Side-chain changes in a minibinder against a bacterial DUF1823 protein

The starting design was a 68-residue helical minibinder, modelled against a bacterial DUF1823 domain-containing protein. Every structure and binding verdict here came from computation, not from experiment.

Target sequence: MSIPPLNTETIWAILNEEIDDNMVNQLVWHYLGYRYNETNNVWDTTNVAPEWRDEYPTTPPDFIDSRPASVKLTRSIPSENKQLLKEQLGFKGYKIGEFGPRQTRRATVANWLLSYMQLQKP

Starting design: MSRVERQLRRLRRVLKEIGLSEEEREKAIKVFIAAADDLDDGFEDFLQYVGFSLGSEPAEKIRRALLG

A model of the two together, with the target as the first chain:
């Protein structure tokens, strides 16, 4: 299954609920370096950094359903990039009490992906 | 006073300082209580929640208040 391209349109698609949780997870897994080997039905972790591979050596985690995984992802975002969705895309945010953990973690993934895009620029 | 009770007192204070209405403060408190079952990871979840709603400066004020 092909993942969508990593660009600001994809980031907005995550925020606007146009991409489901499974695809949101697959985006993060891909850019963390996880690659599924369809021949052997295992995850290839060769290019996954040790801090992720040591904790998730066999299967990448569900970043939307797992609080520990989502928090680890949050902590991996550089401090200057913690709010790129607001600062660069003009994301207005959610109103207190009108959103929950699932939306928060989807936004965390979106912000992590945007941070990843910026870190790839010269 | 328990750790959660201290954190709630500090949270109420900082939310008022940030300028949230009474209704907004009550809603934020309920979210914090729901996250408090796991103090370390729940704390980080709560901070992401308030950050995506209020922005990075209010979220940092809340972090400092709850960690102090």
């Amino acid at each position: 299954m092909s993942i969508p391209p990593l660009n600001t349109e994809t980031i907005w698609a995550i925020l606007n609920e146009e991409i489901d949780d499974n695809m949101v997870n697959q985006l993060v897994w891909h850019y963390l370096g996880y690659r599924y080997n369809e021949t052997n039905n295992v995850w290839d972790t060769t290019n996954v950094a040790p801090e992720w591979r040591d904790e998730y050596p066999t299967t990448p985690p569900d970043f939307i359903d797992s609080r520990p995984a989502s928090v680890k992802l949050t902590r991996s975002i550089p401090s200057e990039n913690k709010q790129l969705l607001k600062e660069q895309l003009g994301f207005k945010g959610y109103k207190i009490g009108e959103f929950g953990p699932r939306q928060t973690r989807r936004a965390t993934v979106a912000n992590w992906l945007l941070s990843y895009m910026q870190l790839q620029k010269p | 006073m328990s750790r959660v009770e201290r954190q709630l007192r500090r949270l109420r204070r900082v939310l008022k300082e940030i300028g949230l209405s009474e209704e907004e403060r009550e809603k934020a408190i309920k979210v914090f209580i729901a996250a408090a079952d796991d103090l370390d990871d729940g704390f980080e979840d709560f901070l992401q929640y308030v950050g995506f709603s209020l922005g990075s400066e209010p979220a940092e004020k809340i972090r400092r208040a709850l960690l102090g």

Binder helix 3 supplied most of the interface. Its E44 lay against target V71, D45 formed salt bridges with target R67 and R105, and Q48 hydrogen-bonded to target T108. F52 sat among target L85, T104, A107, T108 and N111, while Y49 and S53 met the target loop spanning Y94 to F99. Around this core, K27 in helix 2 touched target I96 and G97, loop residues D37 and D41 paired with target R67 and R75 respectively, and S56 in helix 4 touched target Q83.

Each design was made from the incumbent, the best design up to that point. Residues belong to the binder unless marked as the target's.

1. D45->A + S56->E. D45 had paired with target R67 and R105, and S56 had touched target Q83. The design outperformed the start in silico and became the incumbent. A45 still touched target R67, E56 touched target Q83, and Q48 gained hydrogen bonds to target S70 and T74. Better seating of helix 3 may have outweighed the lost salt bridges, though neither change could be credited alone.

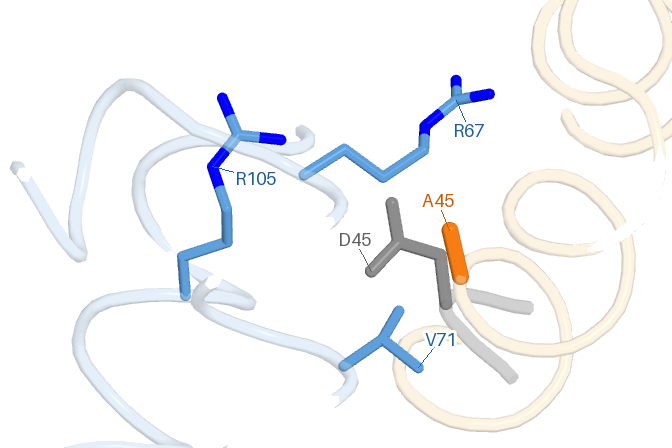
D45->A with target R67, V71 and R105, showing the old side chain in gray, the new one in orange and target residues in blue. The close-ups each come from a single predicted structure, whose polar contacts are dashed; the text counts only contacts that most of the models share.

2. D41->W + F52->N. D41 had rested on target R67 and P68, and F52 on target L85, T104, A107 and T108. The pair was predicted to be very harmful. No reliable pose emerged. A small polar amide probably could not replace the phenyl ring, although the bulky tryptophan may also have interfered.

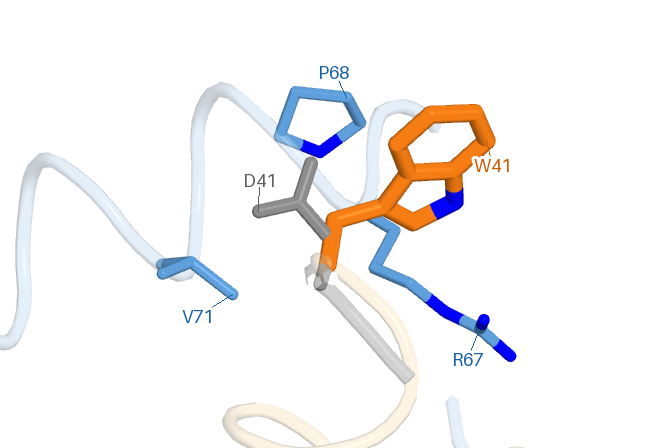
D41->W laid onto the incumbent's pose, with target R67, P68 and V71.

3. E44->R + F52->T. E44 had touched target V71, and F52 had filled the pocket beside target L85. This was a far poorer predicted binder, and its placement was uncertain. Threonine likely left the pocket underfilled, while arginine added positive charge near an arginine-rich target helix.

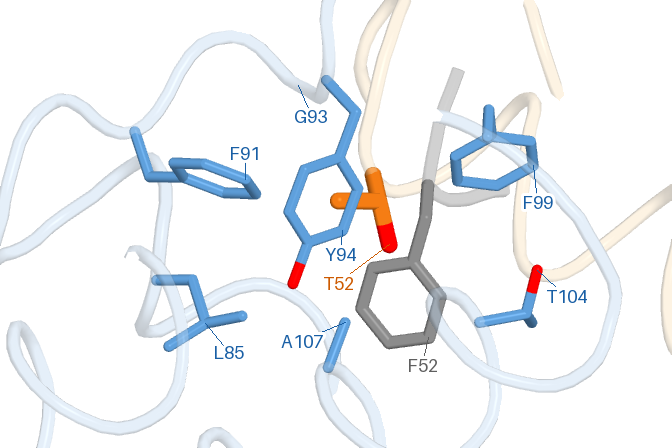
F52->T among target L85, F91, Y94, F99, T104 and A107.

4. A34->D + E56->I. A34, in helix 2, had only grazed target R67, and E56 had lain against target Q83. The changes were predicted to be harmless but offered no gain, so the incumbent stayed. D34 remained peripheral, and I56 contacted target K82 and Q83. This suggested that packing could stand in for negative charge at position 56.

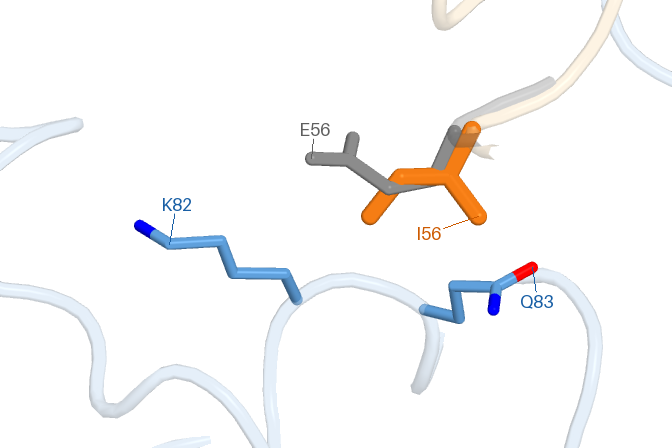
E56->I beside target K82 and Q83.

5. S53->H. The serine had hydrogen-bonded to the backbone of target Y94 and I96 and nestled against target I96 and F99. This single change was expected to reduce affinity sharply. The model gave no dependable complex, probably because an imidazole ring could not fit so close to the target loop.

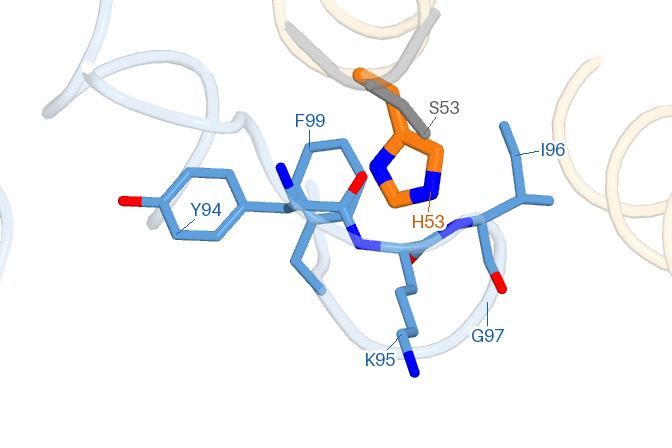
S53->H laid onto the incumbent's pose, with target Y94, K95, I96, G97 and F99.

6. D41->Q + S53->M. D41 had contacted target R67 and P68, and S53 had bonded to the target loop's backbone. The design underperformed badly in silico, with no settled binding mode. Methionine is longer than serine and lacks its hydroxyl, so crowding again seemed plausible, though losing the charge at 41 may have contributed.

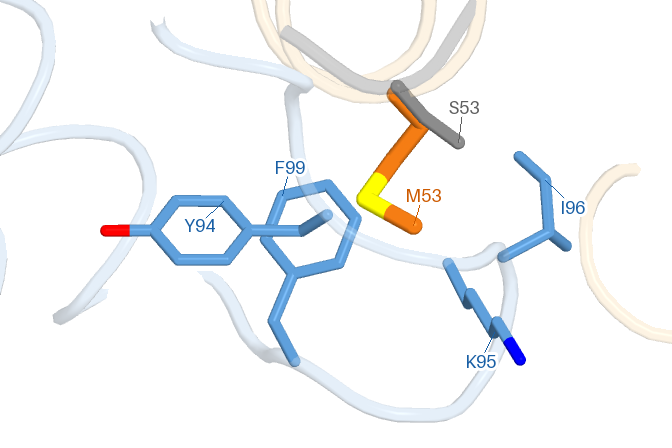
S53->M superposed on the incumbent's pose, with target Y94, K95, I96 and F99.

7. Q48->F. The glutamine had hydrogen-bonded to target S70, T74 and T108. Replacing it was predicted to diminish binding greatly, and no trustworthy contacts could be assigned. An amide can both donate and accept hydrogen bonds among these hydroxyls, whereas a phenyl ring would presumably crowd them and leave them unpartnered.

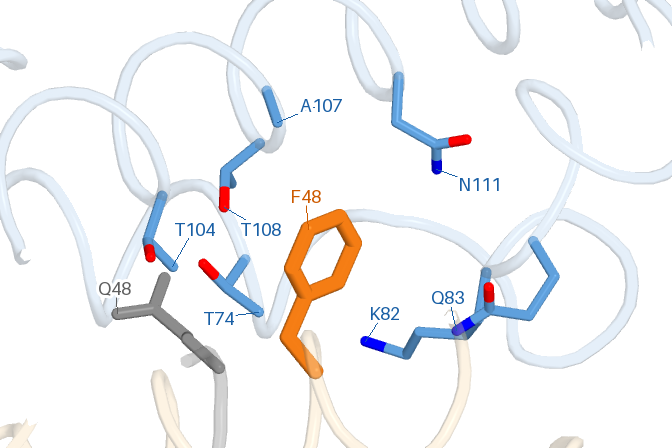
Q48->F with target T74, K82, Q83, T104, T108 and N111.

8. A45->D + S53->I. A45 had touched target R67, and S53 had tucked against target Y94, I96 and F99. Predicted binding fell steeply, and the pose was unresolved. Since the starting design had accommodated D45, branched isoleucine in the tight space at 53 was the likelier cause.

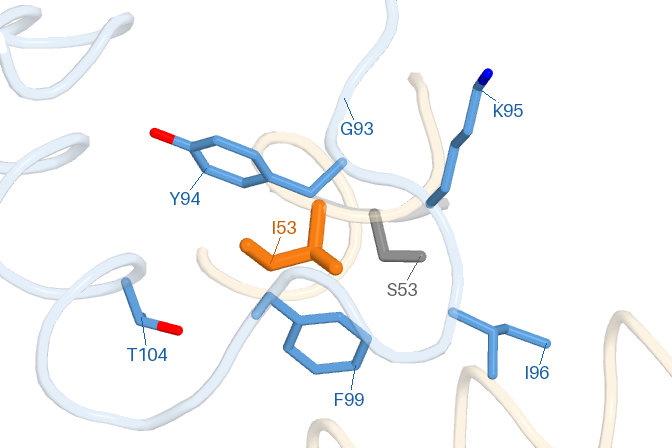
S53->I with target G93, Y94, K95, I96, F99 and T104.

9. A28->L. This helix 2 alanine had scarcely reached target I96. The change was predicted to boost binding, and the design became the incumbent. L28 packed against target I96, as did E24, while Y49 lost that contact and S53 lost its hydrogen bonds to the target backbone. Covering the hydrophobic isoleucine with leucine apparently more than repaid those losses.

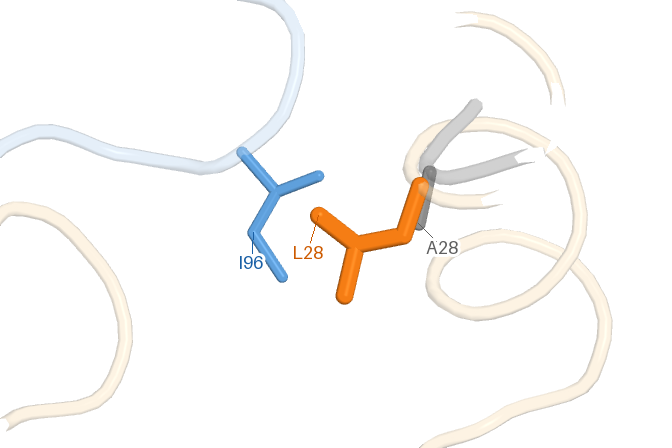
A28->L beside target I96.

10. R10->K + A35->K. R10, in helix 1, had made no lasting target contact, and the backbone of A35, in helix 2, had hydrogen-bonded to target R67. The pair was predicted to be helpful and was carried forward. K10 stayed off the interface, while K35 lay along target R67. Packing by lysine's long stem may have offset the repulsion between like charges, but the changes were not tested separately.

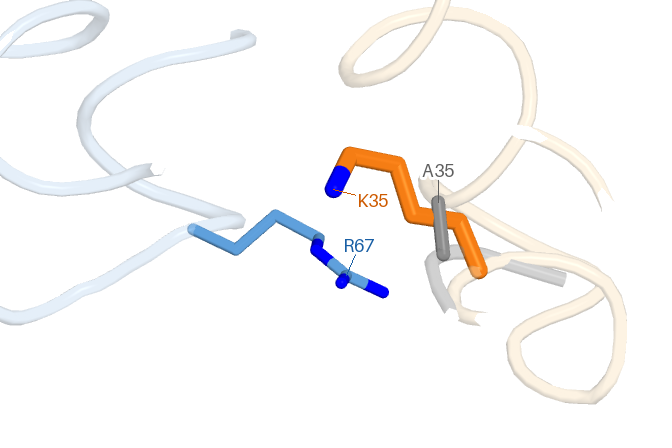
A35->K beside target R67.

11. S53->Y + E56->D. In the new incumbent, S53 had touched target F99, and E56 had touched target K82 and Q83. The result was a much poorer predicted binder with no clear docking position. Tyrosine was probably too large for position 53, and the shorter acid at 56 may have added to the damage.

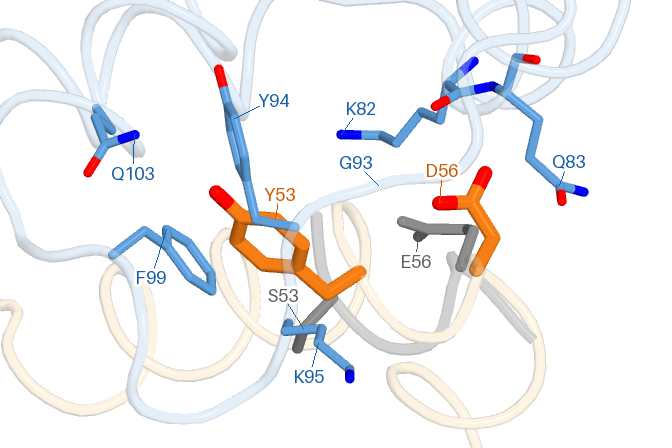
S53->Y + E56->D laid onto the incumbent's pose, with target K82, Q83, Y94, F99 and Q103.

12. F52->L + S53->Y. F52 had packed against target L85, A107 and T108, and S53 against target F99. Together the changes were expected to reduce affinity severely. The binder could not be placed reliably. They plausibly removed bulk where the target had room and added it where there was little.

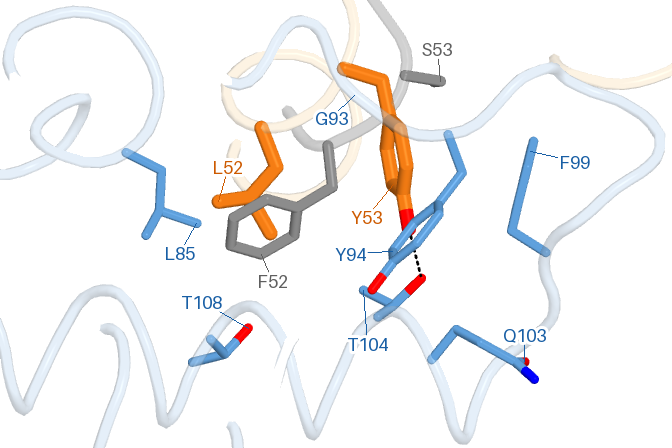
F52->L + S53->Y with target L85, Y94, F99, T104 and T108.

13. E56->D. The glutamate had lain across target K82 and Q83. Shortening it by one methylene was predicted to be very harmful. D56 touched only target Q83, while elsewhere D41 left target V71 and E44 met target R75. With charge unchanged, and isoleucine tolerated in design 4, reduced nonpolar packing was a likely factor, though these modest shifts did not fully explain so large a drop.

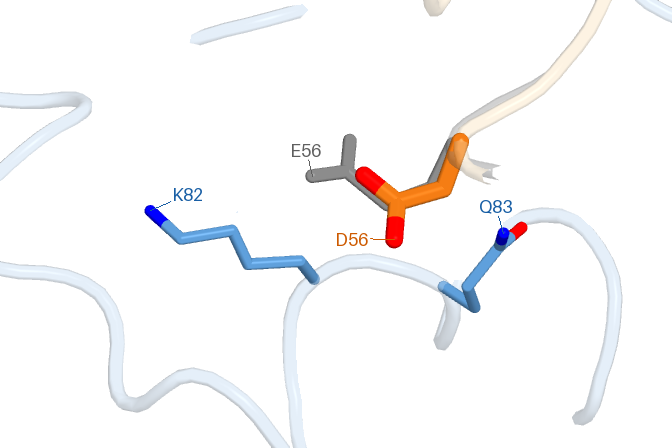
E56->D beside target K82 and Q83.

14. K27->T + A45->L. K27 had rested on target I96, and A45 on target R67. The design underperformed the incumbent by a wide margin in silico and had no convincing pose. Leucine may have wedged helix 3 away from the target, or threonine may have been too short to cover target I96.

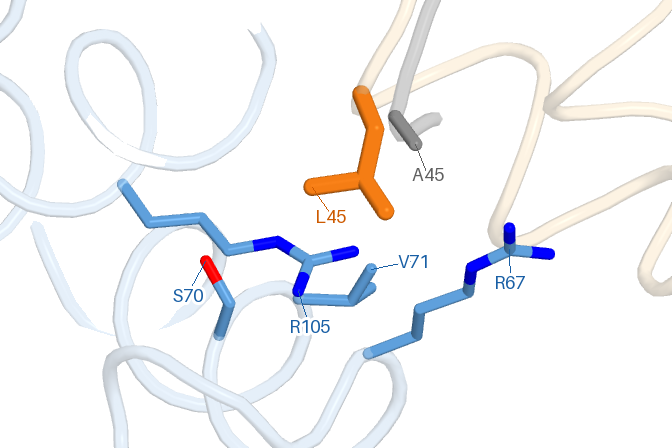
A45->L with target R67, S70, V71 and R105.

15. Q48->S + E56->Q. Q48 had bonded to target S70, T74 and T108, and E56 had contacted target K82 and Q83. The pair was predicted to diminish binding strongly, leaving the interface undefined. Serine, although polar, probably could not span the glutamine's partners. The effect of neutralizing position 56 was not isolated.

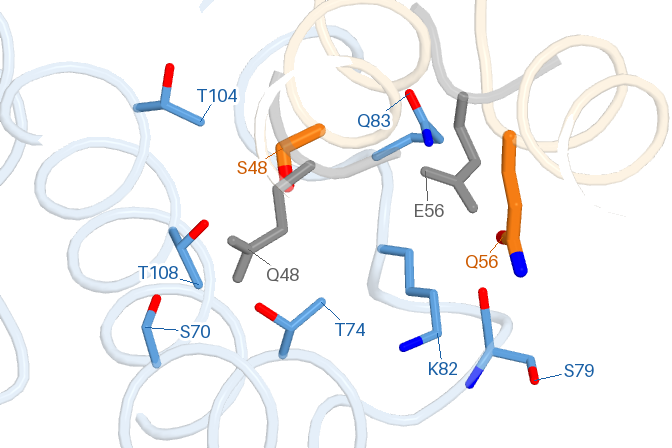
Q48->S + E56->Q with target S70, T74, K82, Q83 and T108.

16. G42->Y + Y49->Q. G42, in helix 3, had brushed target R67, while Y49 had packed against target F99 and hydrogen-bonded to the backbone of target G97 and F99. This was a far poorer predicted binder. The pose shifted, with Y42 on target P101 and Q49 on target F99 and T104, without the tyrosine's hydrogen bonds. K35 also left target R67, and D41 left target V71. Either the new bulk or the lost anchor could have moved the binder.

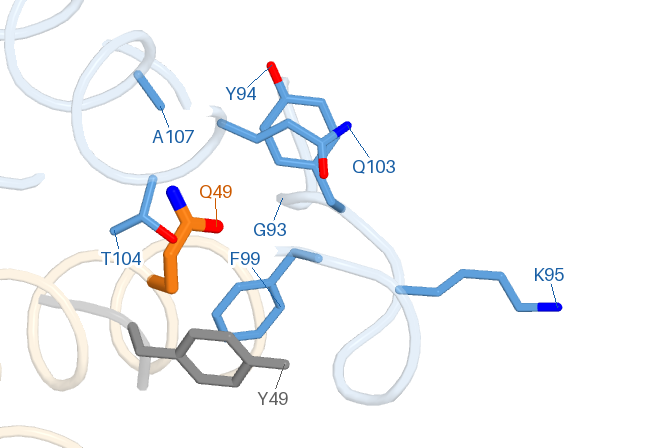
Y49->Q with target Y94, F99, Q103, T104 and A107.

17. F52->L + S53->T. F52 had occupied the pocket lined by target L85, A107 and T108, and S53 had adjoined target F99. Though chemically conservative, the changes were expected to reduce affinity greatly. No credible complex was modelled. Leucine may have been a poor match for a space suited to a flat ring, and even threonine's extra methyl may have crowded the target loop.

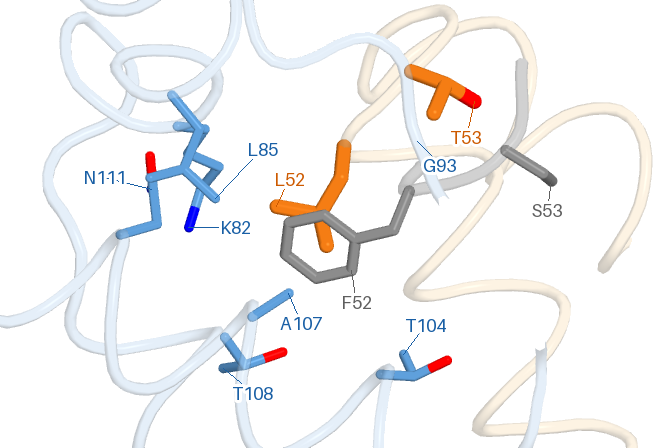
F52->L + S53->T with target L85, G93, T104, A107, T108 and N111.

18. D40->Y + F52->Y. Loop residue D40 had skimmed target R75, and F52 had sat in its pocket with a main-chain hydrogen bond to target Y94. The design underperformed heavily in silico. Y40 found no stable partner, whereas Y52 kept the old contacts and added a hydrogen bond to target N111, and S53 regained its bond to target Y94. These contacts did not explain the loss. Burying a hydroxyl or removing an acid near target R75 may have been costly.

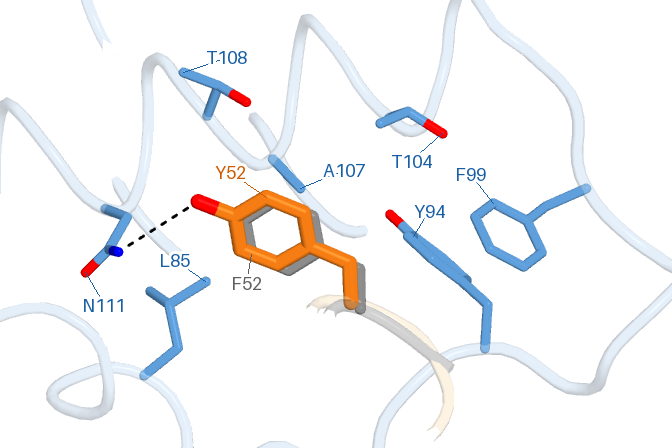
F52->Y with target L85, Y94, A107, T108 and N111.

19. Q48->F + F52->L. Q48 had linked target S70, T74 and T108, and F52 had lain against target L85, A107 and T108. The combination was predicted to be severely harmful and gave no reliable pose. Q48->F alone had done likewise in design 7, so the lost polar network could have been enough, leaving the leucine's share unknown.

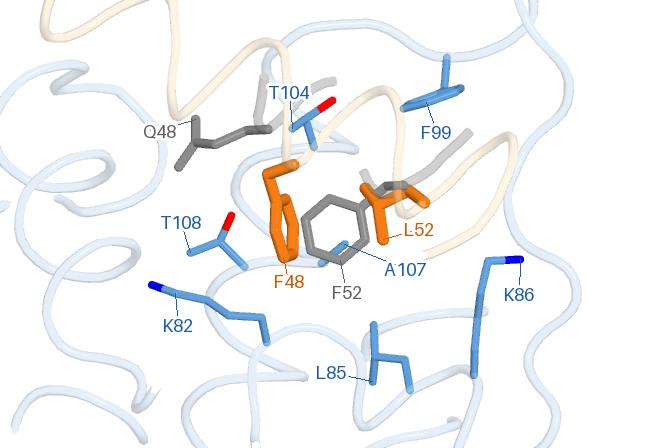
Q48->F + F52->L with target K82, L85, F99, T104, A107 and T108.

Design 10 was the best overall, carrying R10->K + A28->L + A35->K + D45->A + S56->E. It was a far better predicted binder than the start, and its interface was modelled with confidence.

Final design: MSRVERQLRKLRRVLKEIGLSEEEREKLIKVFIAKADDLDDGFEAFLQYVGFSLGEEPAEKIRRALLG

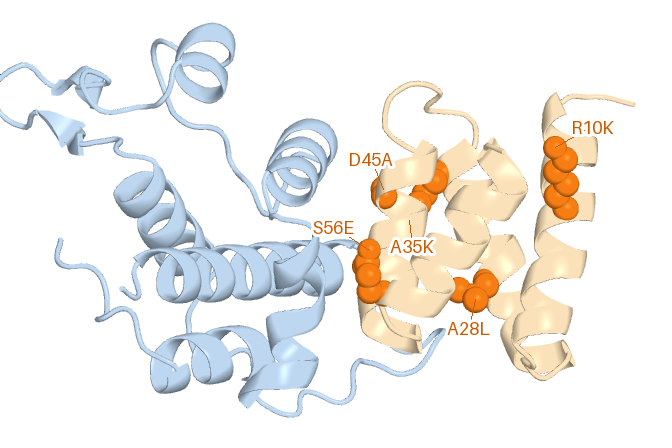
The whole final complex, with the target in pale blue, the binder in pale orange and side chains that differ from the start as orange spheres.

Against this target, the predictions favored a closely fitted helix 3. That meant glutamine at 48 to bridge target S70, T74 and T108, tyrosine at 49 to bond to the target loop's backbone, phenylalanine at 52 for the pocket at target L85, A107 and T108, and a small serine at 53 beside target F99. Single changes supported the choices at 48 and 53, while the evidence for 49 and 52 came only from paired changes.

Around that core, the predictions favored hydrophobic leucine at 28, joining E24, K27 and L54 over target I96, and a side chain at 56 able to pack along target K82 and Q83, such as glutamate or perhaps isoleucine. In the best design, target R67 was met by small A45, long K35 and a salt bridge from D38. The predictions argued against enlarging 53, replacing the amide at 48, altering the ring at 52 or shortening 56 to aspartate. Extra hydrogen bonds and salt bridges alone were an unreliable guide to predicted affinity.